The target is a bacterial protein containing a DNA-binding helix-turn-helix (HTH) domain, and the binder is a 126-residue nanobody.

Target sequence: MPPIAKDRIERAARIYASNHDAGSALGIAPGSFSRLCRRYGIETPQARKRRQRSEWTQDHFSLHNREEQ

Starting nanobody: QVQLVESGGGLVQAGGSLRLSCAVSGRTLSIDAVGWFRQAPGKEREFVAGIFTDDNETYVADSAKGRFTISRDNAKNSVYLQMDSLKPEDTALYYCAARGVGVVGPYYDPSAYDYWGQGTQVTVSS

Folding the sequences together gives this model.
């Protein structure tokens, strides 16, 4: 059985803005935190930030294309 | 949006080596991870190795640990699978797959991957 319940990992990933802070809250290294998330299929804070930046870039590109119509 | 092209498959004797390549093109900034899967006739696709793009952390299936290495060349948008100490049971069609940013699911689950190549055949003779 894993020493840290999936629910705790999932909440930490949701609450904290970084893998470092989420790991610290659980008493584990950021690398250990990210590996657990990836095994369970949980989006890490770092991956969430990348997704949010990608969405902002896509929104900006879409507005530019609309103006050229 | 994302295209994957595998190369490097072939016929090799047991104990030999092959290096597979996966060229990733299109909207590559939207990719969270690239993985290699394989499927032998009559079997389900299984995870072989994967790499996440944000930190280059790698994951290797137990059946391949110590023999296969995944690596990434960011400048060439390519992912490689170095396969050493090949065995006849490694014979399969090898697929490169990519998962988009925001996709949910464990790294080893084929359903967590949005984009798939056509596959490259690896045949290991005894």
């Amino acid at each position: 059985m894993p020493p840290i319940a999936k629910d705790r990992i999932e909440r930490a990933a949701r609450i904290y803005a970084s893998n470092h802070d989420a790991g610290s809250a659980l008493g584990i290294a950021p690398g250990s935190f990210s590996r657990l998330c990836r095994r369970y299929g949980i989006e890490t804070p770092q991956a969430r930030k990348r997704r949010q930046r990608s969405e902002w870039t896509q929104d900006h590109f879409s507005l530019h294309n609309r103006e050229e119509q | 949006q994302v295209q994957l092209v595998e190369s490097g498959g072939g016929l090799v004797q047991a104990g030999g080596s092959l290096r597979l390549s996966c060229a990733v093109s299109g909207r590559t900034l939207s990719i969270d991870a690239v993985g290699w899967f394989r499927q032998a006739p009559g079997k389900e696709r299984e995870f072989v190795a994967g790499i996440f793009t944000d930190d280059n952390e790698t994951y290797v299936a137990d059946s391949a640990k110590g023999r296969f290495t995944i690596s990434r060349d960011n400048a060439k948008n390519s992912v490689y699978l170095q396969m050493d100490s090949l065995k006849p049971e490694d014979t399969a069609l090898y697929y490169c797959a990519a998962r988009g940013v925001g996709v949910v699911g464990p790294y080893y689950d084929p359903s967590a991957y949005d984009y798939w190549g056509q596959g490259t055949q690896v045949t290991v003779s005894s």

The site is mostly helical and rich in arginine: target R35, R38 and R39 precede a loop carrying G41 and E43, with R50 and R51 beyond it. Numbering is sequential along each chain, not by an antibody scheme. All structures and binding outcomes here come from computational prediction rather than measurement.

Initially, binder D54 and D55 form salt bridges with target R38, binder E57 with target R35, and binder D32 with target R50. The binder's F52, Y59, V101 and Y107 rest against the site's arginines.

## Design 1: V104E and Y107H

Here V104E and Y107H, both in CDR3, are examined. Predicted binding is greatly diminished. Binder Y107 originally lies against target R38 and R39 and shares a backbone hydrogen bond with R38, while binder V104 only grazes target G41. The variant has no reliable pose, so its new contacts are unknown.

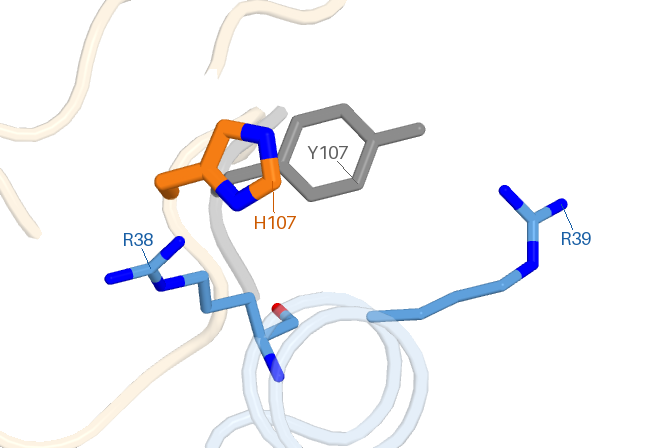
Y107H overlaid on the earlier pose near target R38 and R39, with the old side chain gray, the new one orange and target residues blue. These views use one predicted model apiece and draw its polar contacts as dashes; the text counts only contacts that most of the models share.

## Design 2: T53Q and Y59D

With T53Q and Y59D applied in CDR2, binding is expected to fall sharply. Beforehand, binder T53 hydrogen-bonds to target R50, and binder Y59 covers target R35 and R38, hydrogen-bonding to the latter. No dependable pose remains. Aspartate complements arginine's charge but probably cannot replace a ring's packing surface, though T53Q may also contribute.

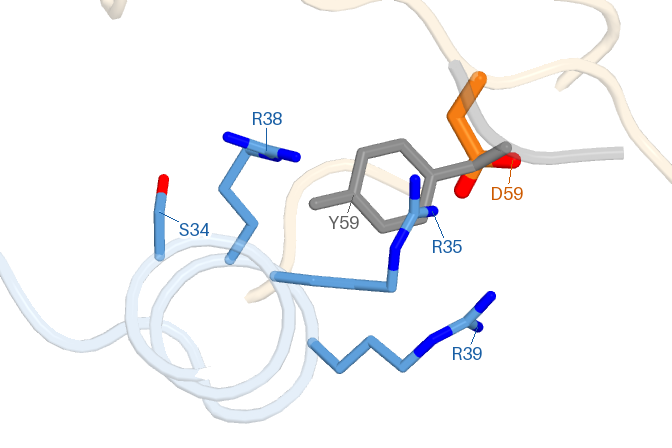
Y59D beside target R35, R38 and R39.

## Design 3: V104Q and Y107W

Relative to the running best, V104Q with Y107W greatly weakens the modelled association. The nanobody can no longer be placed with confidence. Tryptophan keeps an aromatic ring but may be too bulky for tyrosine's place on target R38 and R39; its effect cannot be separated from the glutamine's.

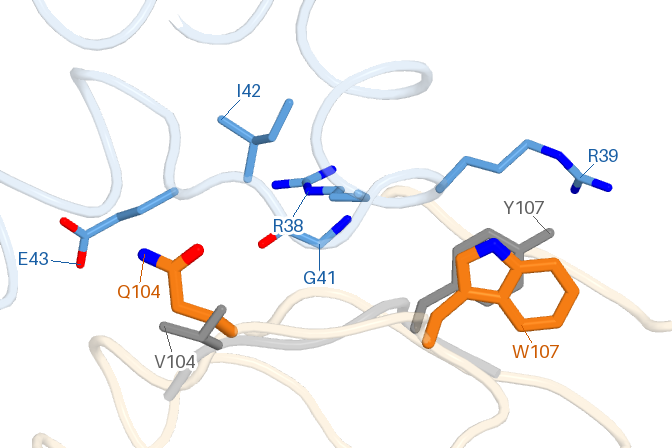
Y107W and V104Q overlaid on the earlier pose near target R38, R39, G41 and E43.

## Design 4: G105I and P106L

G105I with P106L, compared with the running best, is predicted to reduce affinity severely. Both original CDR3 residues only brush the target between R38 and G41, yet the variant's pose is uncertain. Glycine and proline have unusual backbone preferences, so replacing them might reshape the binder's loop.

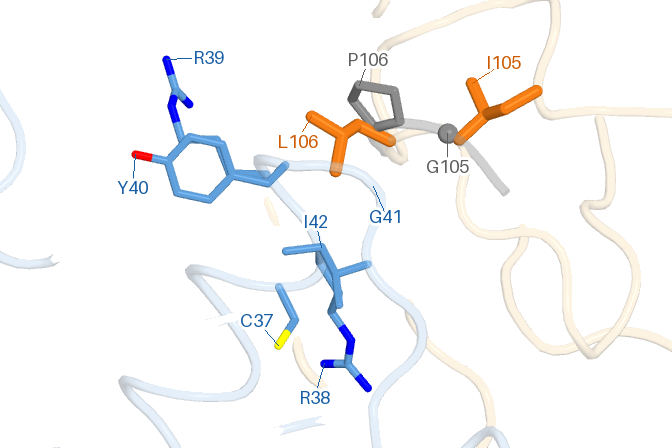
G105I and P106L overlaid on the earlier pose along target C37 to I42.

## Design 5: E57D and G105R

Provided E57D and G105R are present, the binder's hold is predicted to tighten. The shorter binder D57 keeps the salt bridge to target R35, and binder R105 skims target R38 and G41 as glycine did. Elsewhere, binder D32 loses its bridge to target R50. These contacts do not explain the gain, but both mutations enter the running best.

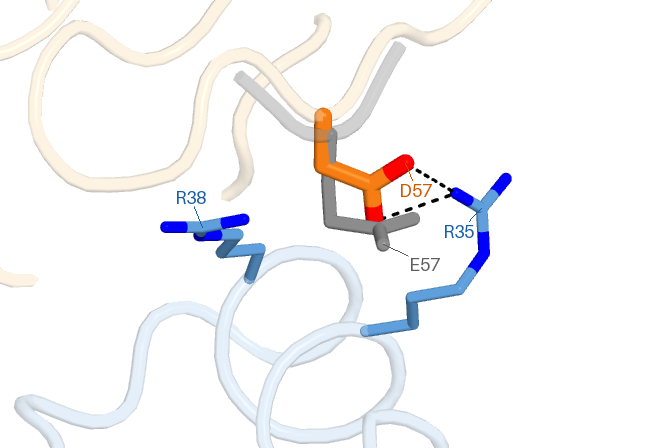
E57D beside target R35 and R38.

## Design 6: D57W

What D57W does to predicted binding is reduce it drastically. Tryptophan cannot form the salt bridge to target R35, and no convincing pose emerges. Since both glutamate and aspartate make that bridge, lost charge is a likely cause, perhaps compounded by bulk.

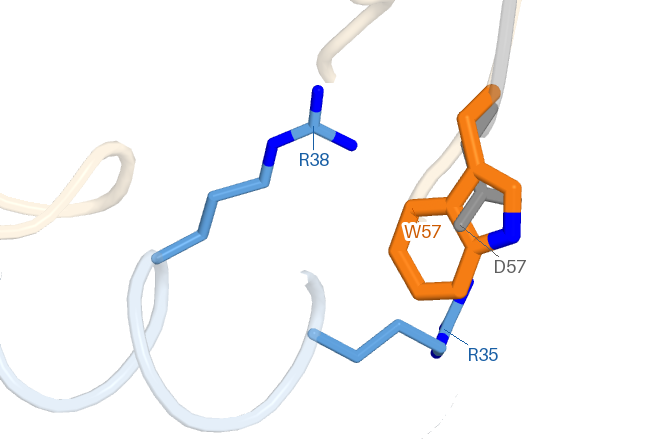
D57W overlaid on the earlier pose near target R35 and R38.

## Design 7: D57P and V104Y

Here D57P is examined with V104Y. Computed binding is much diminished, leaving the pose unresolved. Proline removes the acid facing target R35 and constrains the backbone, while tyrosine puts a large ring where valine lightly met target G41 and E43. Either could be responsible.

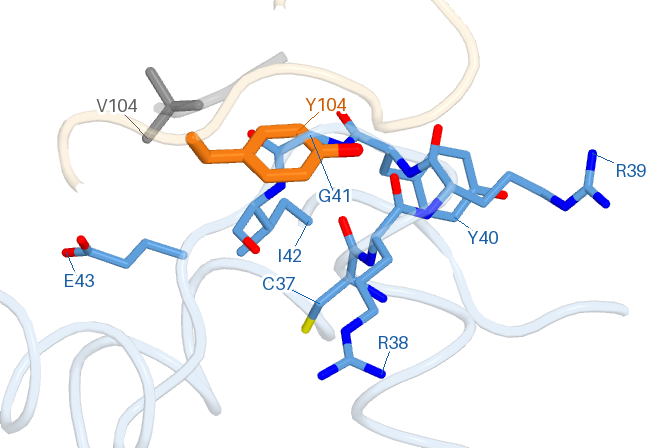
V104Y overlaid on the earlier pose along target C37 to E43.

## Design 8: Y107N

With Y107N applied, binding is expected to drop steeply. Asparagine could in principle keep the backbone hydrogen bond to target R38, yet no trustworthy pose results. This single mutation suggests that the tyrosine side chain itself matters, presumably by spreading across target R38 and R39.

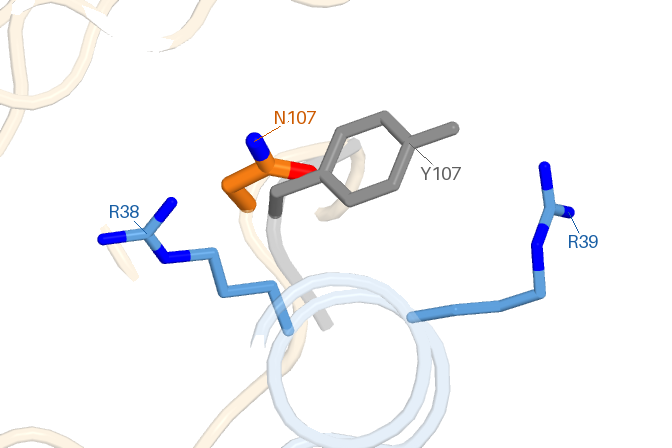
Y107N overlaid on the earlier pose near target R38 and R39.

## Design 9: D55S and D57Y

Relative to the running best, D55S with D57Y weakens the predicted association severely. Two CDR2 acids disappear, one bridging to target R38 and one to R35, and the placement becomes unreliable. Hydroxyl groups can hydrogen-bond to arginine, but are probably poor substitutes for negative charge here.

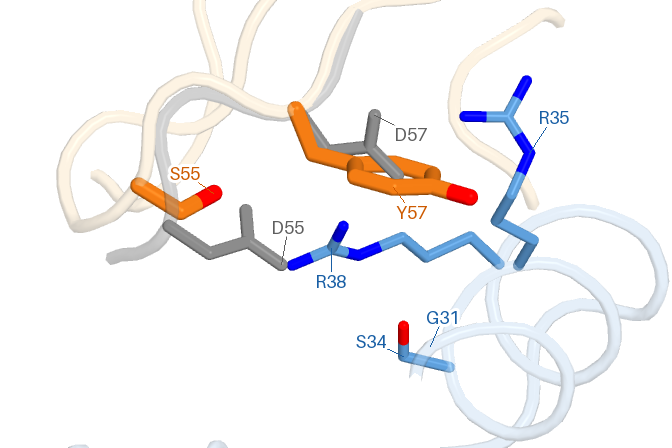
D55S and D57Y overlaid on the earlier pose near target S34, R35 and R38.

## Design 10: D32W and Y59Q

D32W with Y59Q is predicted to leave affinity far below that of the running best. Binder D32, in CDR1, now has only marginal contact with target R50, whereas binder Y59 lies against target R35 and R38. Losing that ring is a plausible cause, but with no clear pose, the added tryptophan cannot be excluded.

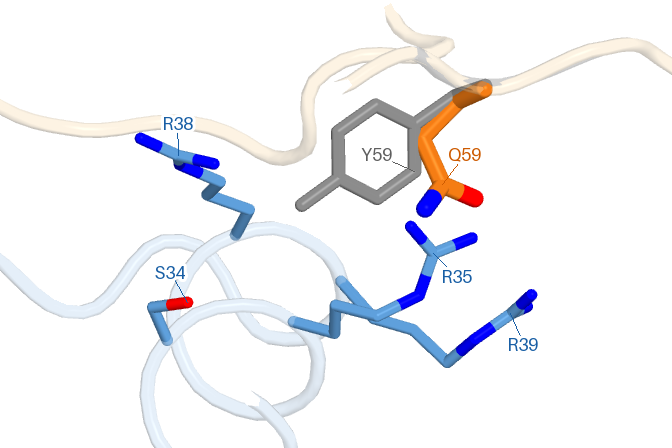
Y59Q overlaid on the earlier pose near target R35, R38 and R39.

## Design 11: S30T and V104L

Provided S30T and V104L are present, the binder's modelled hold tightens. In CDR1, position 30 goes from no consistent contact to brushing target S54 and Q58. Binder L104 now packs against target E43, which valine hardly reached. Leucine's extra length may help, although neither mutation is tested alone. Both are carried forward.

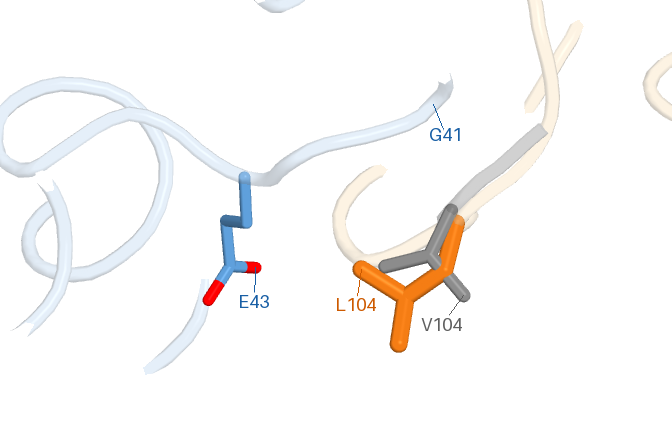
V104L beside target G41 and E43.

## Design 12: Y59E and G102Y

What Y59E with G102Y does to computed binding is reduce it heavily, with no settled pose. Binder G102, at the fringe of target E43 and R51, gains a ring, while position 59 loses the one covering target R35 and R38. As with Y59D, an acid may be no replacement for that packing.

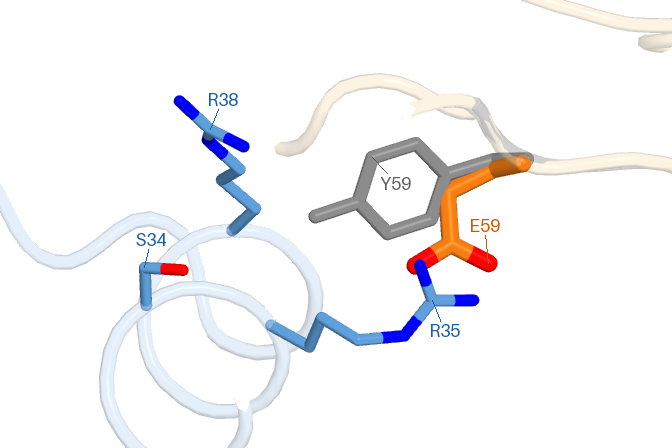
Y59E overlaid on the earlier pose near target S34, R35 and R38.

## Design 13: G102Y and L104H

Here G102Y is examined with L104H. Predicted binding is greatly diminished. Binder Y102 gains packing against target R51, but binder H104 only grazes target G41 and E43, giving up leucine's closer fit. That loss, or strain from replacing a loop glycine, may outweigh the added contact.

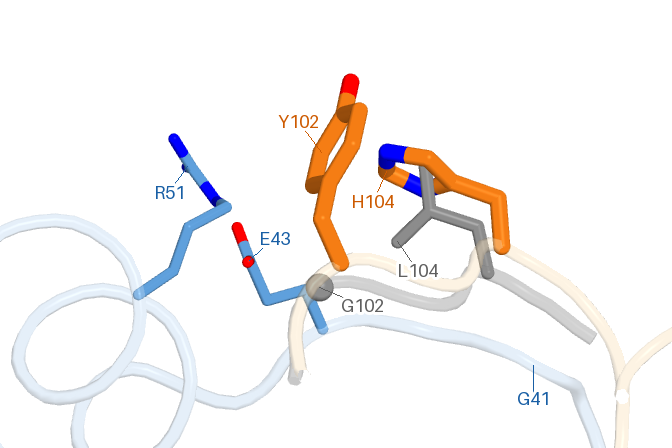
G102Y and L104H beside target G41, E43 and R51.

## Design 14: Y59K and Y107F

With Y59K and Y107F applied, binding is expected to be far weaker, and the pose is indeterminate. Lysine swaps a ring for positive charge beside target R35 and R38, where repulsion is plausible. Phenylalanine removes only a hydroxyl near target R38 and R39, but whether that alone is tolerated remains unknown.

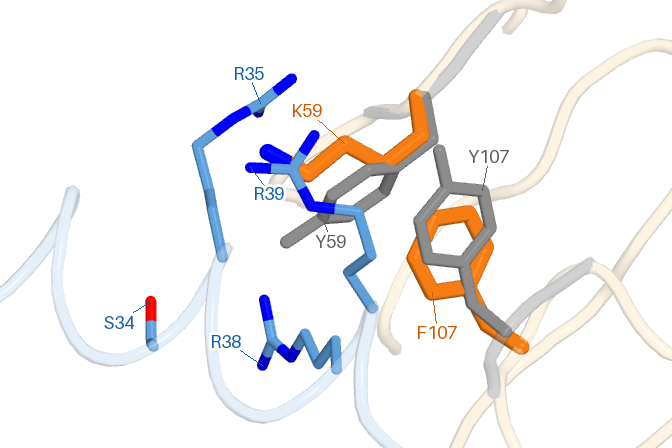
Y59K and Y107F overlaid on the earlier pose near target R35, R38 and R39.

## Design 15: V101L

Relative to the running best, V101L strengthens the predicted association. This CDR3 residue rests against target R50 and R51 both before and after. With the partners unchanged, the inference is that leucine fits better along the arginines' hydrocarbon stems. The mutation joins the running best.

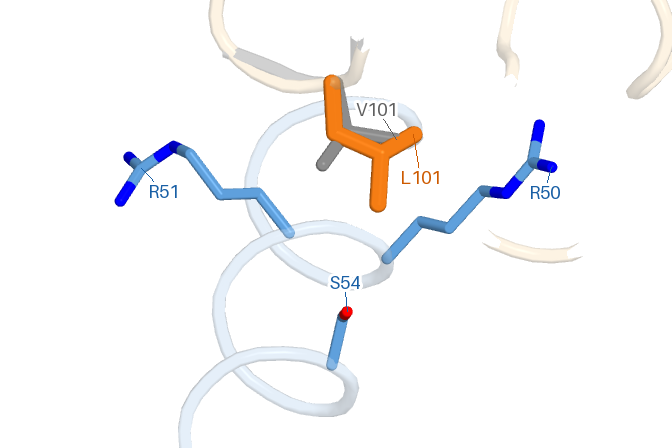
V101L beside target R50, R51 and S54.

## Design 16: P106D

P106D, compared with the running best, is predicted to reduce affinity sharply. Binder P106 by now sits against target R39, and although aspartate could pair with that arginine, no credible pose appears. With the earlier P106L pair, this suggests that proline's rigid shape supports CDR3.

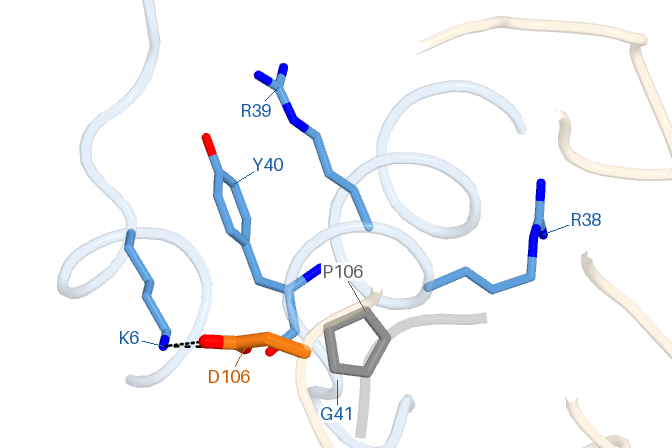
P106D beside target K6 and R38 to G41.

## Design 17: Y107K

Provided Y107K is present, the binder's hold is expected to loosen greatly. A flexible, positive side chain replaces the ring on target R38 and R39, and the pose becomes doubtful. Repulsion may contribute, but neutral asparagine also fares badly, so lost tyrosine packing is the simpler explanation.

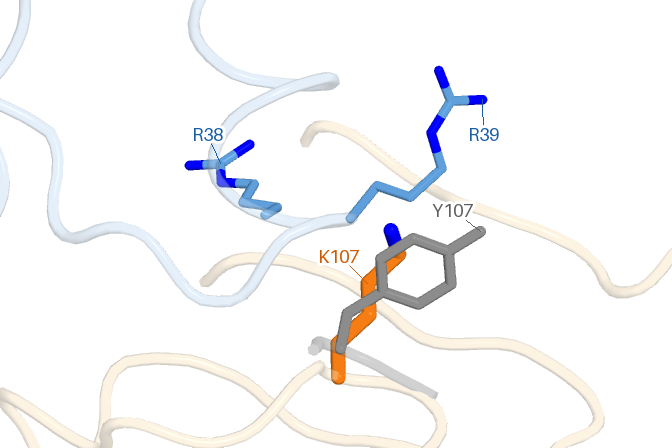
Y107K overlaid on the earlier pose near target R38 and R39.

## Design 18: L101E

What L101E does to predicted binding is reduce it. Binder E101 still lies against target R51 and adds a hydrogen bond to target S54, but stops packing against R50. Binder D54 picks up packing there, while binder L29 and I31 lose their backbone hydrogen bonds to target R50. A nonpolar residue at 101 may help position that arginine for CDR1, and leucine stays.

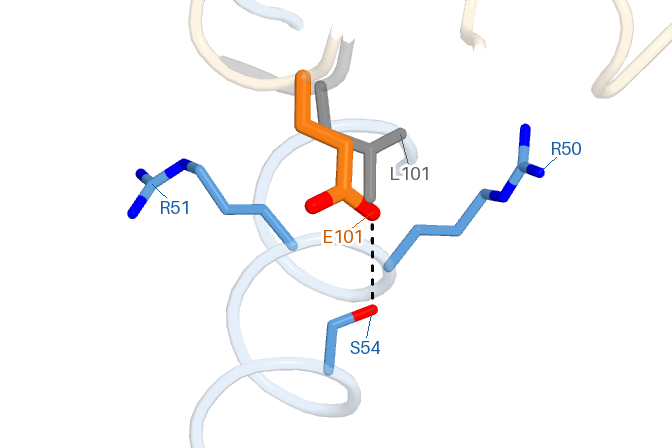
L101E beside target R50, R51 and S54.

## What this target wants

The best design overall is design 15, carrying S30T, E57D, V101L, V104L and G105R. It is predicted to bind far better than the start, with a confidently modelled interface.

Final nanobody: QVQLVESGGGLVQAGGSLRLSCAVSGRTLTIDAVGWFRQAPGKEREFVAGIFTDDNDTYVADSAKGRFTISRDNAKNSVYLQMDSLKPEDTALYYCAARGLGVLRPYYDPSAYDYWGQGTQVTVSS

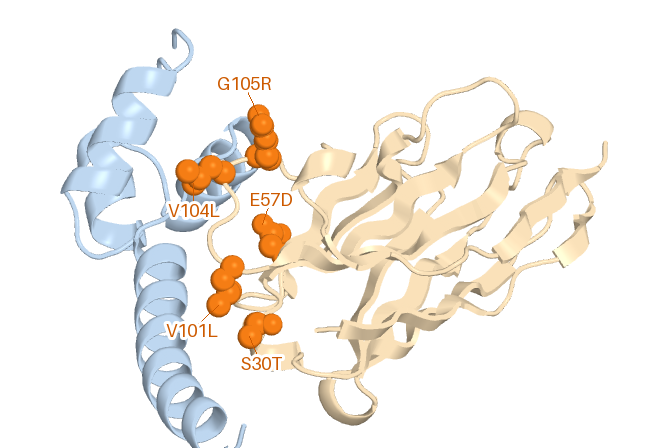
The final complex, with the target pale blue, the binder pale orange and side chains that differ from the start as orange spheres.

The predictions favor surrounding the target's arginines with both acids and packing surfaces. In CDR2, that means D54 and D55 for target R38, D57 for target R35, and the rings of F52 and Y59 alongside. The evidence for Y59 is consistent, though it comes entirely from paired mutations. Binder T53 and the backbone of L29 and I31 hydrogen-bond to target R50.

In CDR3, the predictions favor leucine at 101 against target R50 and R51, proline at 106 against target R39, and tyrosine at 107 across target R38 and R39. Leucine at 104 appears to suit target E43, though its benefit is not isolated, nor are those of S30T, E57D or G105R.

They disfavor removing the acid at binder position 57, replacing either interface tyrosine, or adding acids simply because arginine is nearby, as L101E and P106D show. Modest changes in side-chain size that preserve the existing chemistry look the most promising.